User: The target is a NUDIX domain-containing protein from Bacteroidota: MERAPQFNVRVYGLLIDSARRVLVSDEFIRGAYFTKFPGGGLEFGEGTRDCLKREFMEETGLDVQIGSHIYTTDFFQISAFNNKDQIISIYYFVHAAEPVNLVTHHVPFAFEPWQVADNNGTAEAFRWIGWDELTVDTVSLPIDKVVVSIVTSGQVTLPWE

The starting nanobody, numbered sequentially along its chain, is: EVQLLESGGGEVQPGGSLRLSCAASGFTISPYFMSWYRQAPGKQREWVSTIYYNGNTLYAESVKGRFTISRDNAKNTLYLQMSSLRAEDTAVYYCATFGAPSDSDDPSGYIFYWGQGTLVTVKP

Expert: All structures and binding outcomes here are computed by a model, not measured.

User: What does Y53R+L58Y+F112Y do to the nanobody?

Expert: It scores far below the starting design. Originally, CDR2 residues Tyr53 and Leu58 rest against target Phe75 and Lys145 respectively, while Phe112 in CDR3 meets target Phe34. The variant has no reliable placement, so contacts cannot show which change is responsible.

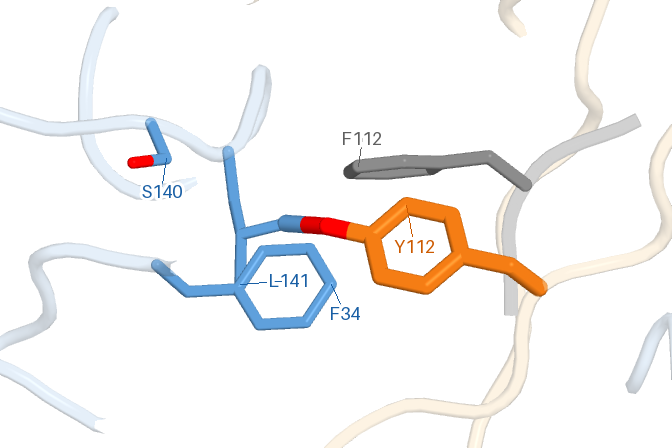
F112Y near target Phe34, Ser140 and Leu141, with the old side chain gray, the new one orange and target residues blue. Only one of the repeated predictions is pictured each time, with dashes for its possible hydrogen bonds; the text goes by what most predictions agree on, which may be fewer bonds.

User: What about G99K+S108W in CDR3?

Expert: This pair is predicted to be deleterious. Gly99 only grazes the target, whereas Lys99 lies against target Ile78 and hydrogen-bonds to Asn83. Binder position 108 trades target Arg30 for Ile29. These plausible new contacts do not explain the decline.

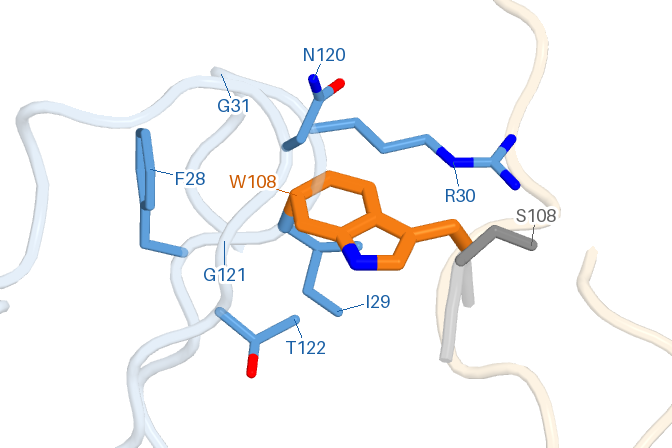
S108W beside target Ile29 and Arg30.

User: How does L58Y+F98L+P101A fare?

Expert: It is much less likely to bind, by the model. In the parent, Leu58 contacts target Lys145, Phe98 in CDR3 covers target Pro142, and binder Pro101 makes only glancing contact. The variant finds no dependable pose.

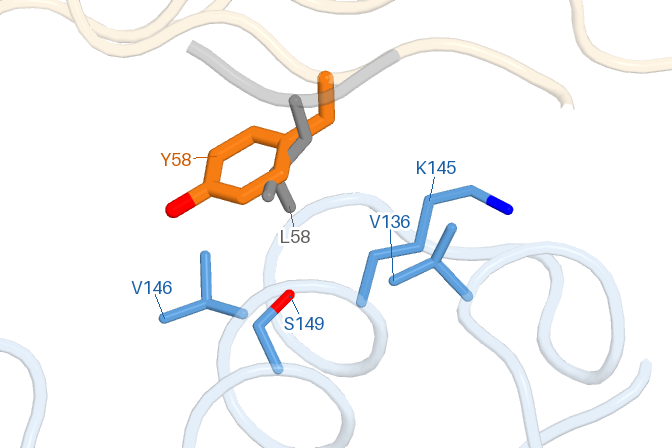
L58Y among target Val136, Lys145, Val146 and Ser149.

User: And L58Y+F98L, keeping Pro101?

Expert: That also scores far below the parent, again without a trustworthy pose, so the drop does not require P101A. A larger side chain at 58 and a smaller one at 98 may spoil the fit along the target helix bearing Pro142 and Lys145.

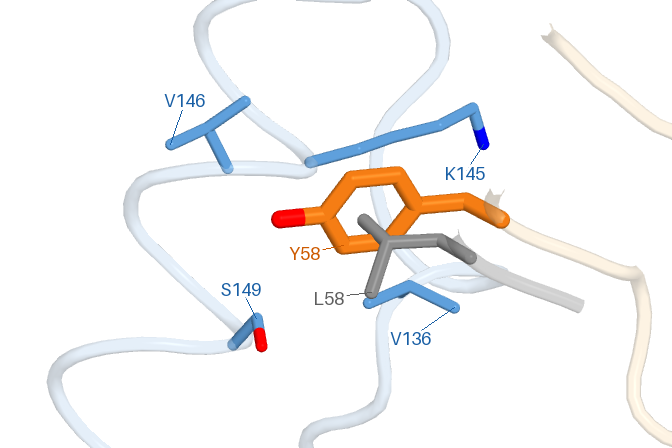
L58Y with target Lys145 and Val146.

User: What happens with P31G+L58T?

Expert: The prediction is strongly deleterious, and the binder's placement becomes uncertain. Pro31 in CDR1 normally sits against target Phe76. Glycine removes that ring and may loosen the loop, while threonine offers target Lys145 less nonpolar surface than leucine. Either could matter.

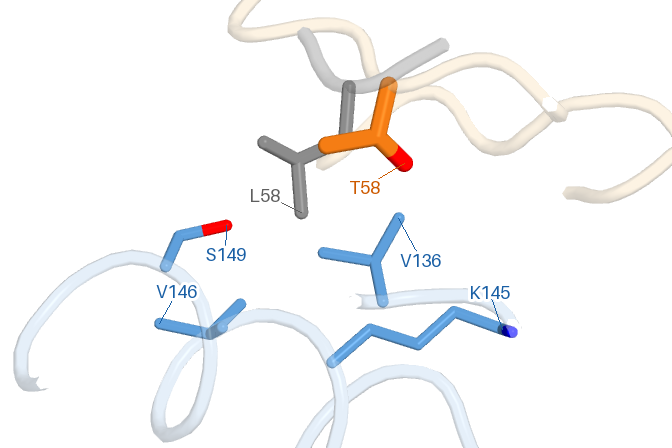
L58T near target Val136, Lys145 and Val146.

User: What is the effect of L58H+Y110D?

Expert: Binding becomes far less likely, by the model, with no convincing pose. The parent's Tyr110, in CDR3, leans on target Lys36 and Leu141. Aspartate probably cannot replace that broad ring, although the change to binder Leu58 confounds the comparison.

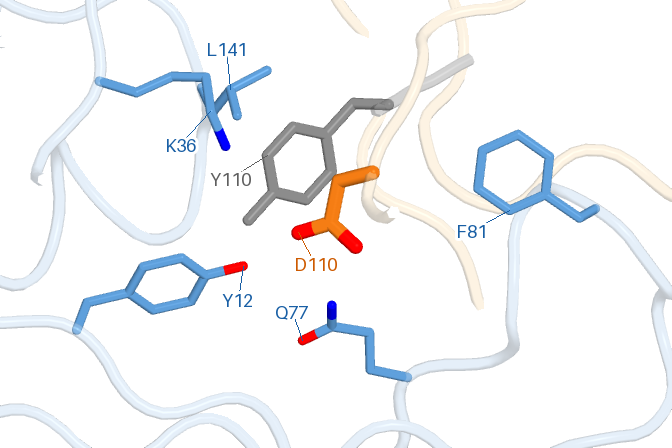
Y110D with target Tyr12, Lys36 and Leu141.

User: And Y52N alone?

Expert: It scores far below the parent. Tyr52 in CDR2 nestles against target Phe75, Pro142 and Val146 and hydrogen-bonds to the Pro142 backbone. The variant cannot be placed reliably. Asparagine can form hydrogen bonds too, but presumably lacks the reach and surface to fill this hydrophobic site.

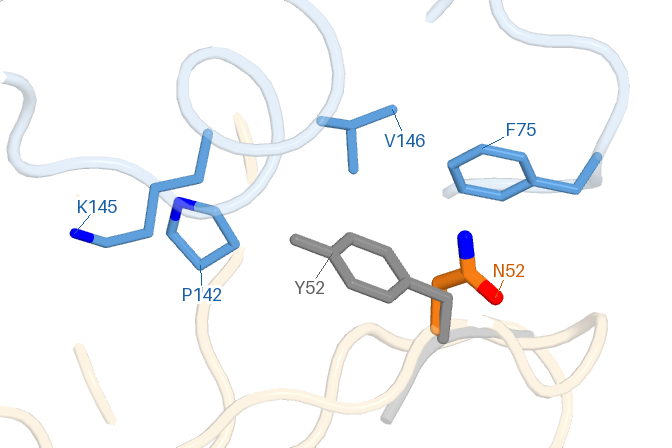
Y52N among target Phe75, Pro142 and Val146.

User: What does F33M+Y53E give?

Expert: This variant is predicted to be beneficial and becomes the parent. In CDR1, Met33 keeps phenylalanine's contacts with target Phe75 and Pro142 but loses Ile143. Binder position 53 switches from target Phe75 to Phe76. The contacts offer no clear reason for the gain, and neither change can take sole credit.

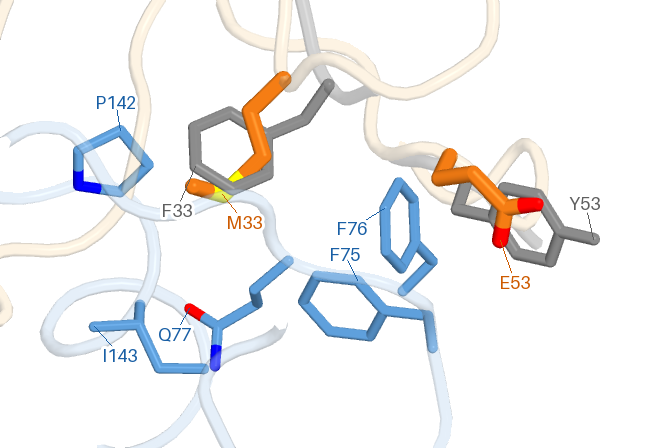
F33M+Y53E with target Phe75, Phe76, Pro142 and Ile143.

User: How about M33F+Y52L+A100D?

Expert: It scores below the new parent. The pose shifts, and Phe33 adds target Gln77 and Ile143, but Leu52 retains only target Phe75. In CDR3, Asp100 forms a salt bridge with target Arg10, replacing alanine's backbone hydrogen bonds to target Ile78 and Ala80. Binder Tyr110 also leaves target Leu141. The losses seem to outweigh the additions.

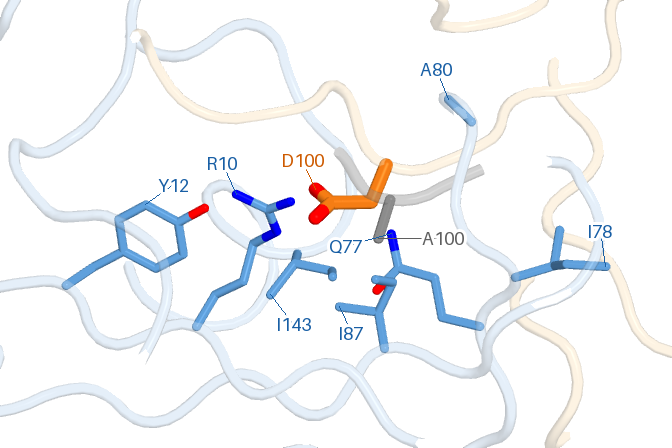
A100D near target Arg10, Ile78 and Ala80.

User: What comes of E53Y+S102E+F112M?

Expert: By the model, it is less likely to bind. Tyr53 touches target Phe75 as well as Phe76, Glu102 firms up a marginal contact with target Phe81, and binder position 112 stays disengaged. Binder Tyr32 gains a hydrogen bond to target Asn83, but Ala100 loses its backbone bond to target Ala80. That loss, or giving up Glu53, may be the cost.

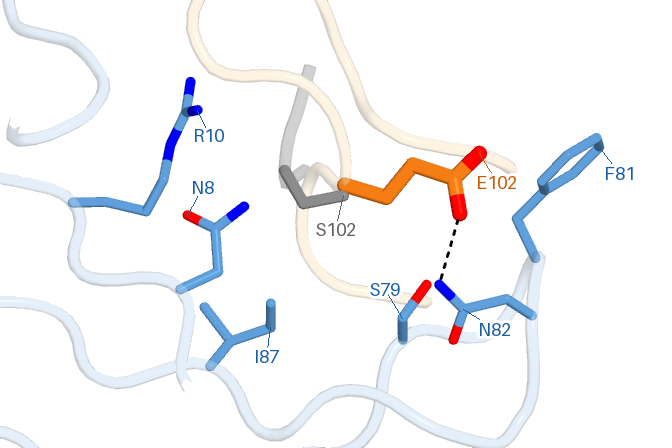
S102E beside target Ser79 and Phe81.

User: What does S104D do in CDR3?

Expert: It is predicted to be neutral and is not kept. Ser104 has no lasting contact, while Asp104 forms a salt bridge with target Arg10 but also approaches target Glu55. Attraction and repulsion may cancel.

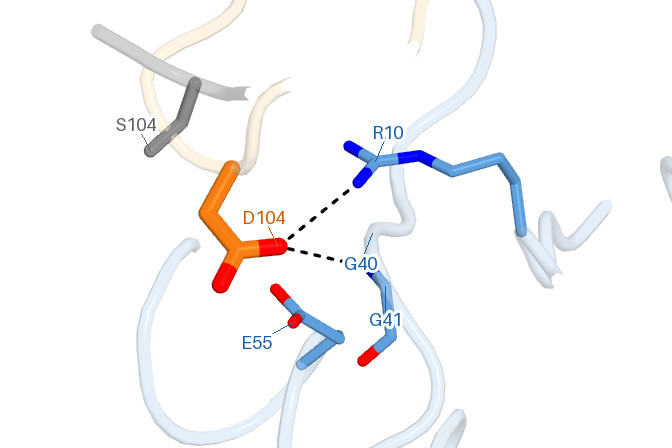
S104D with target Arg10 and Glu55.

User: And F112R?

Expert: It scores about level with the parent, which stays. Arg112 lies against target Phe34, whereas this parent's Phe112 has no stable partner. The added contact apparently contributes little.

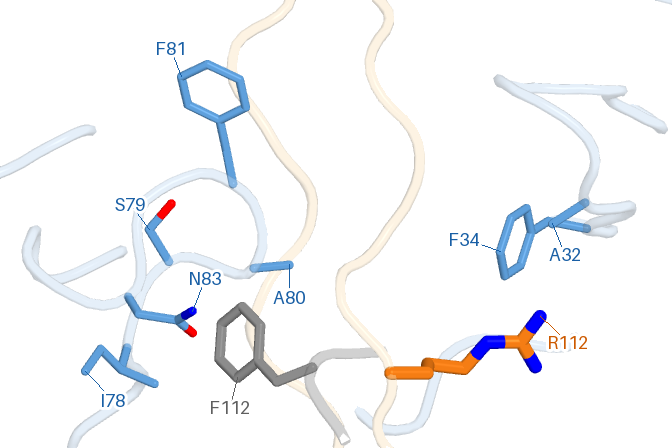
F112R near target Phe34 and Phe81.

User: How does L58F+P101A+S102T compare?

Expert: It is predicted to be strongly deleterious, leaving no credible pose. The parent's Leu58 fits against target Lys145 and Val146, while its Pro101 and Ser102 merely skim the surface. Suspicion again falls on replacing leucine, though losing proline could also reshape CDR3.

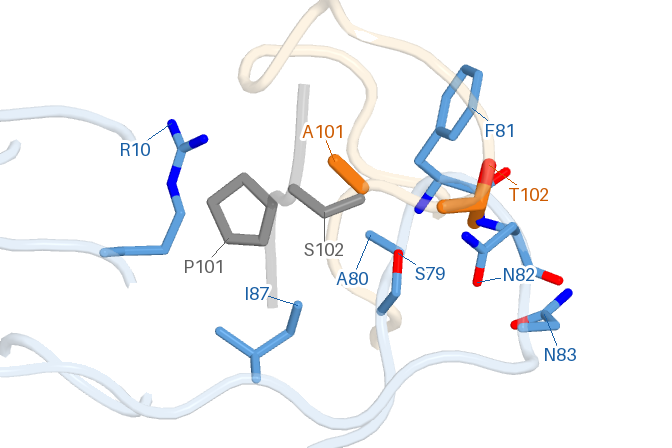
P101A+S102T, with the variant overlaid on the parent's pose, near target Arg10, Ser79 and Phe81.

User: What about T50V in CDR2?

Expert: This scores above the parent and is carried forward. Thr50 only brushes target Pro142, whereas Val50 settles against it. Exchanging a hydroxyl for a methyl probably suits that nonpolar ring. Elsewhere, binder Tyr32 gains a hydrogen bond to target Asn83, and Leu58 reaches target Ser149.

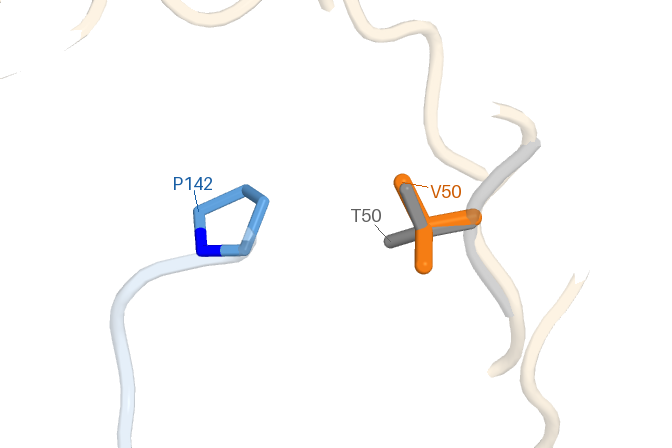
T50V beside target Pro142.

User: What follows from Y52M+S102T?

Expert: The model makes binding far less likely. Met52 keeps target Phe75 but loses Pro142, Val146 and the backbone hydrogen bond. Thr102 adds a backbone hydrogen bond with target Asn8 and retains one with Arg10, but gives up target Ser79 and Ile87. Given Y52N, the missing tyrosine is a likely contributor.

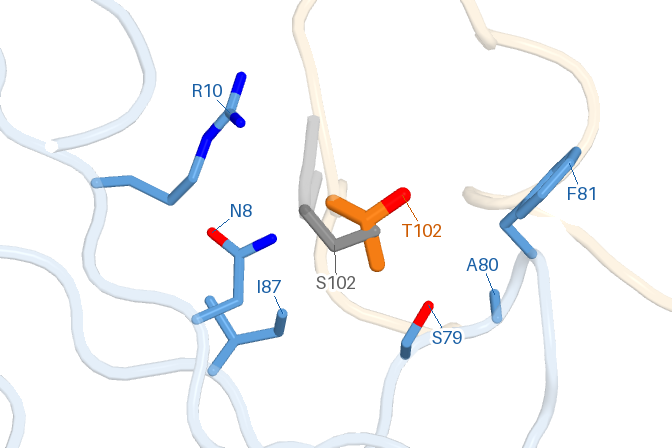
S102T among target Asn8, Arg10, Ser79 and Ile87.

User: And D106R+Y110K in CDR3?

Expert: The pair is predicted to be deleterious. Tyr110 contacts target Phe34 and Leu141 and hydrogen-bonds to Lys36, whereas Lys110 only grazes target Ala80 in a shifted pose. Binder position 106 remains peripheral. Losing the ring, and perhaps repulsion from target Lys36, could account for the result.

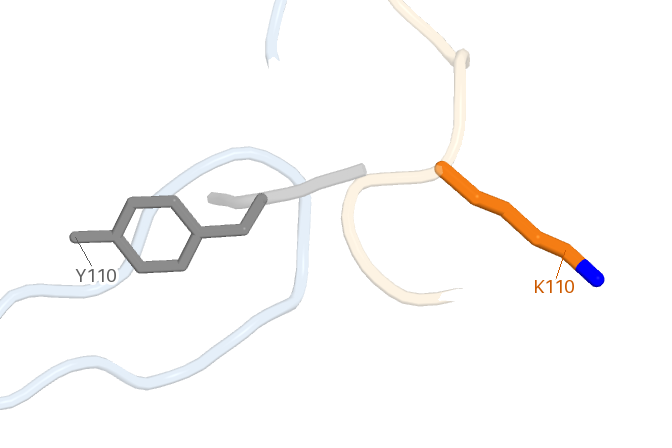
Y110K, with the parent overlaid on the new pose and no target residue near enough to draw.

User: What does M33F+V50T+I111K do?

Expert: It scores above the parent and replaces it. Met33 touches only target Pro142 here, while Phe33 also reaches target Phe75, Gln77 and Ile143. Thr50 gives up valine's contact, and position 111 in CDR3 has no steady partner before or after. Binder Tyr32 gains target Phe81, though hydrogen bonds to target Phe76, Asn83 and Asp137 disappear. Broader aromatic packing may explain the gain, but no change is isolated.

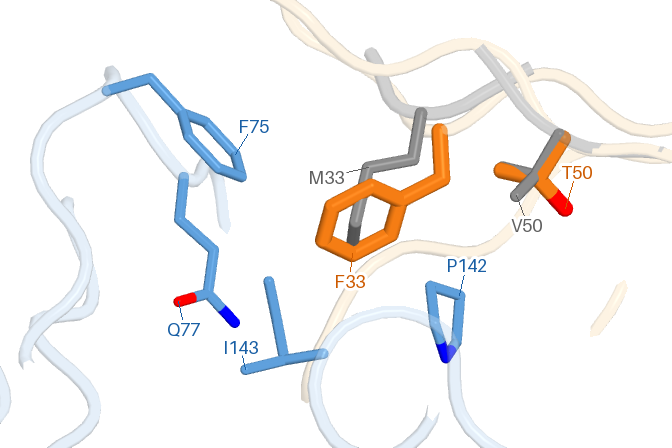
M33F+V50T with target Phe75, Gln77, Pro142 and Ile143.

User: Which design is best overall?

Expert: That variant, which scores far above the start and has a confidently predicted interface: EVQLLESGGGEVQPGGSLRLSCAASGFTISPYFMSWYRQAPGKQREWVSTIYENGNTLYAESVKGRFTISRDNAKNTLYLQMSSLRAEDTAVYYCATFGAPSDSDDPSGYKFYWGQGTLVTVKP

Positions 33 and 50 have reverted, so the net change is Y53E+I111K. Glu53 lies against target Phe75 and Phe76, while Lys111 has no steady contact, so their direct contacts leave the size of the gain unexplained.

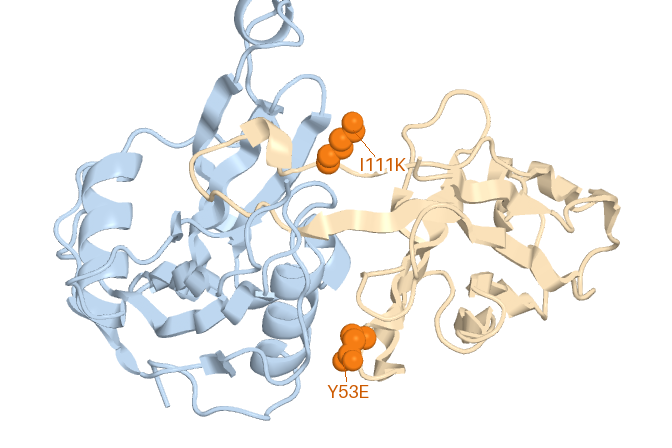
The whole final complex, with the target pale blue, the binder pale orange and the Y53E+I111K side chains as orange spheres.

User: What does this target want from a binder?

Expert: The predictions favor aromatic cover over target Phe75 and Pro142, supplied by binder Phe33, Tyr52 and Phe98. Tyr52 has the clearest support, combining a ring with a hydrogen bond to the target backbone. Nearby, framework Trp47 and CDR2 Leu58 provide nonpolar packing against target Lys145. Valine at binder position 50 helps alongside Met33, but the best design does without it.

In CDR3, they favor Tyr110 against target Phe34, Lys36 and Leu141, and a small Ala100 whose backbone pairs with target Ala80. Binder Val2, Phe27, Tyr32, Thr97 and Tyr113 surround target Phe81, and binder Glu53 and Lys111 are favored together.

They disfavor replacing binder Tyr52, Leu58 or Tyr110, although the latter two change only alongside other positions. A salt bridge to target Arg10 brings no predicted gain when it comes with a nearby like charge or lost backbone bonds.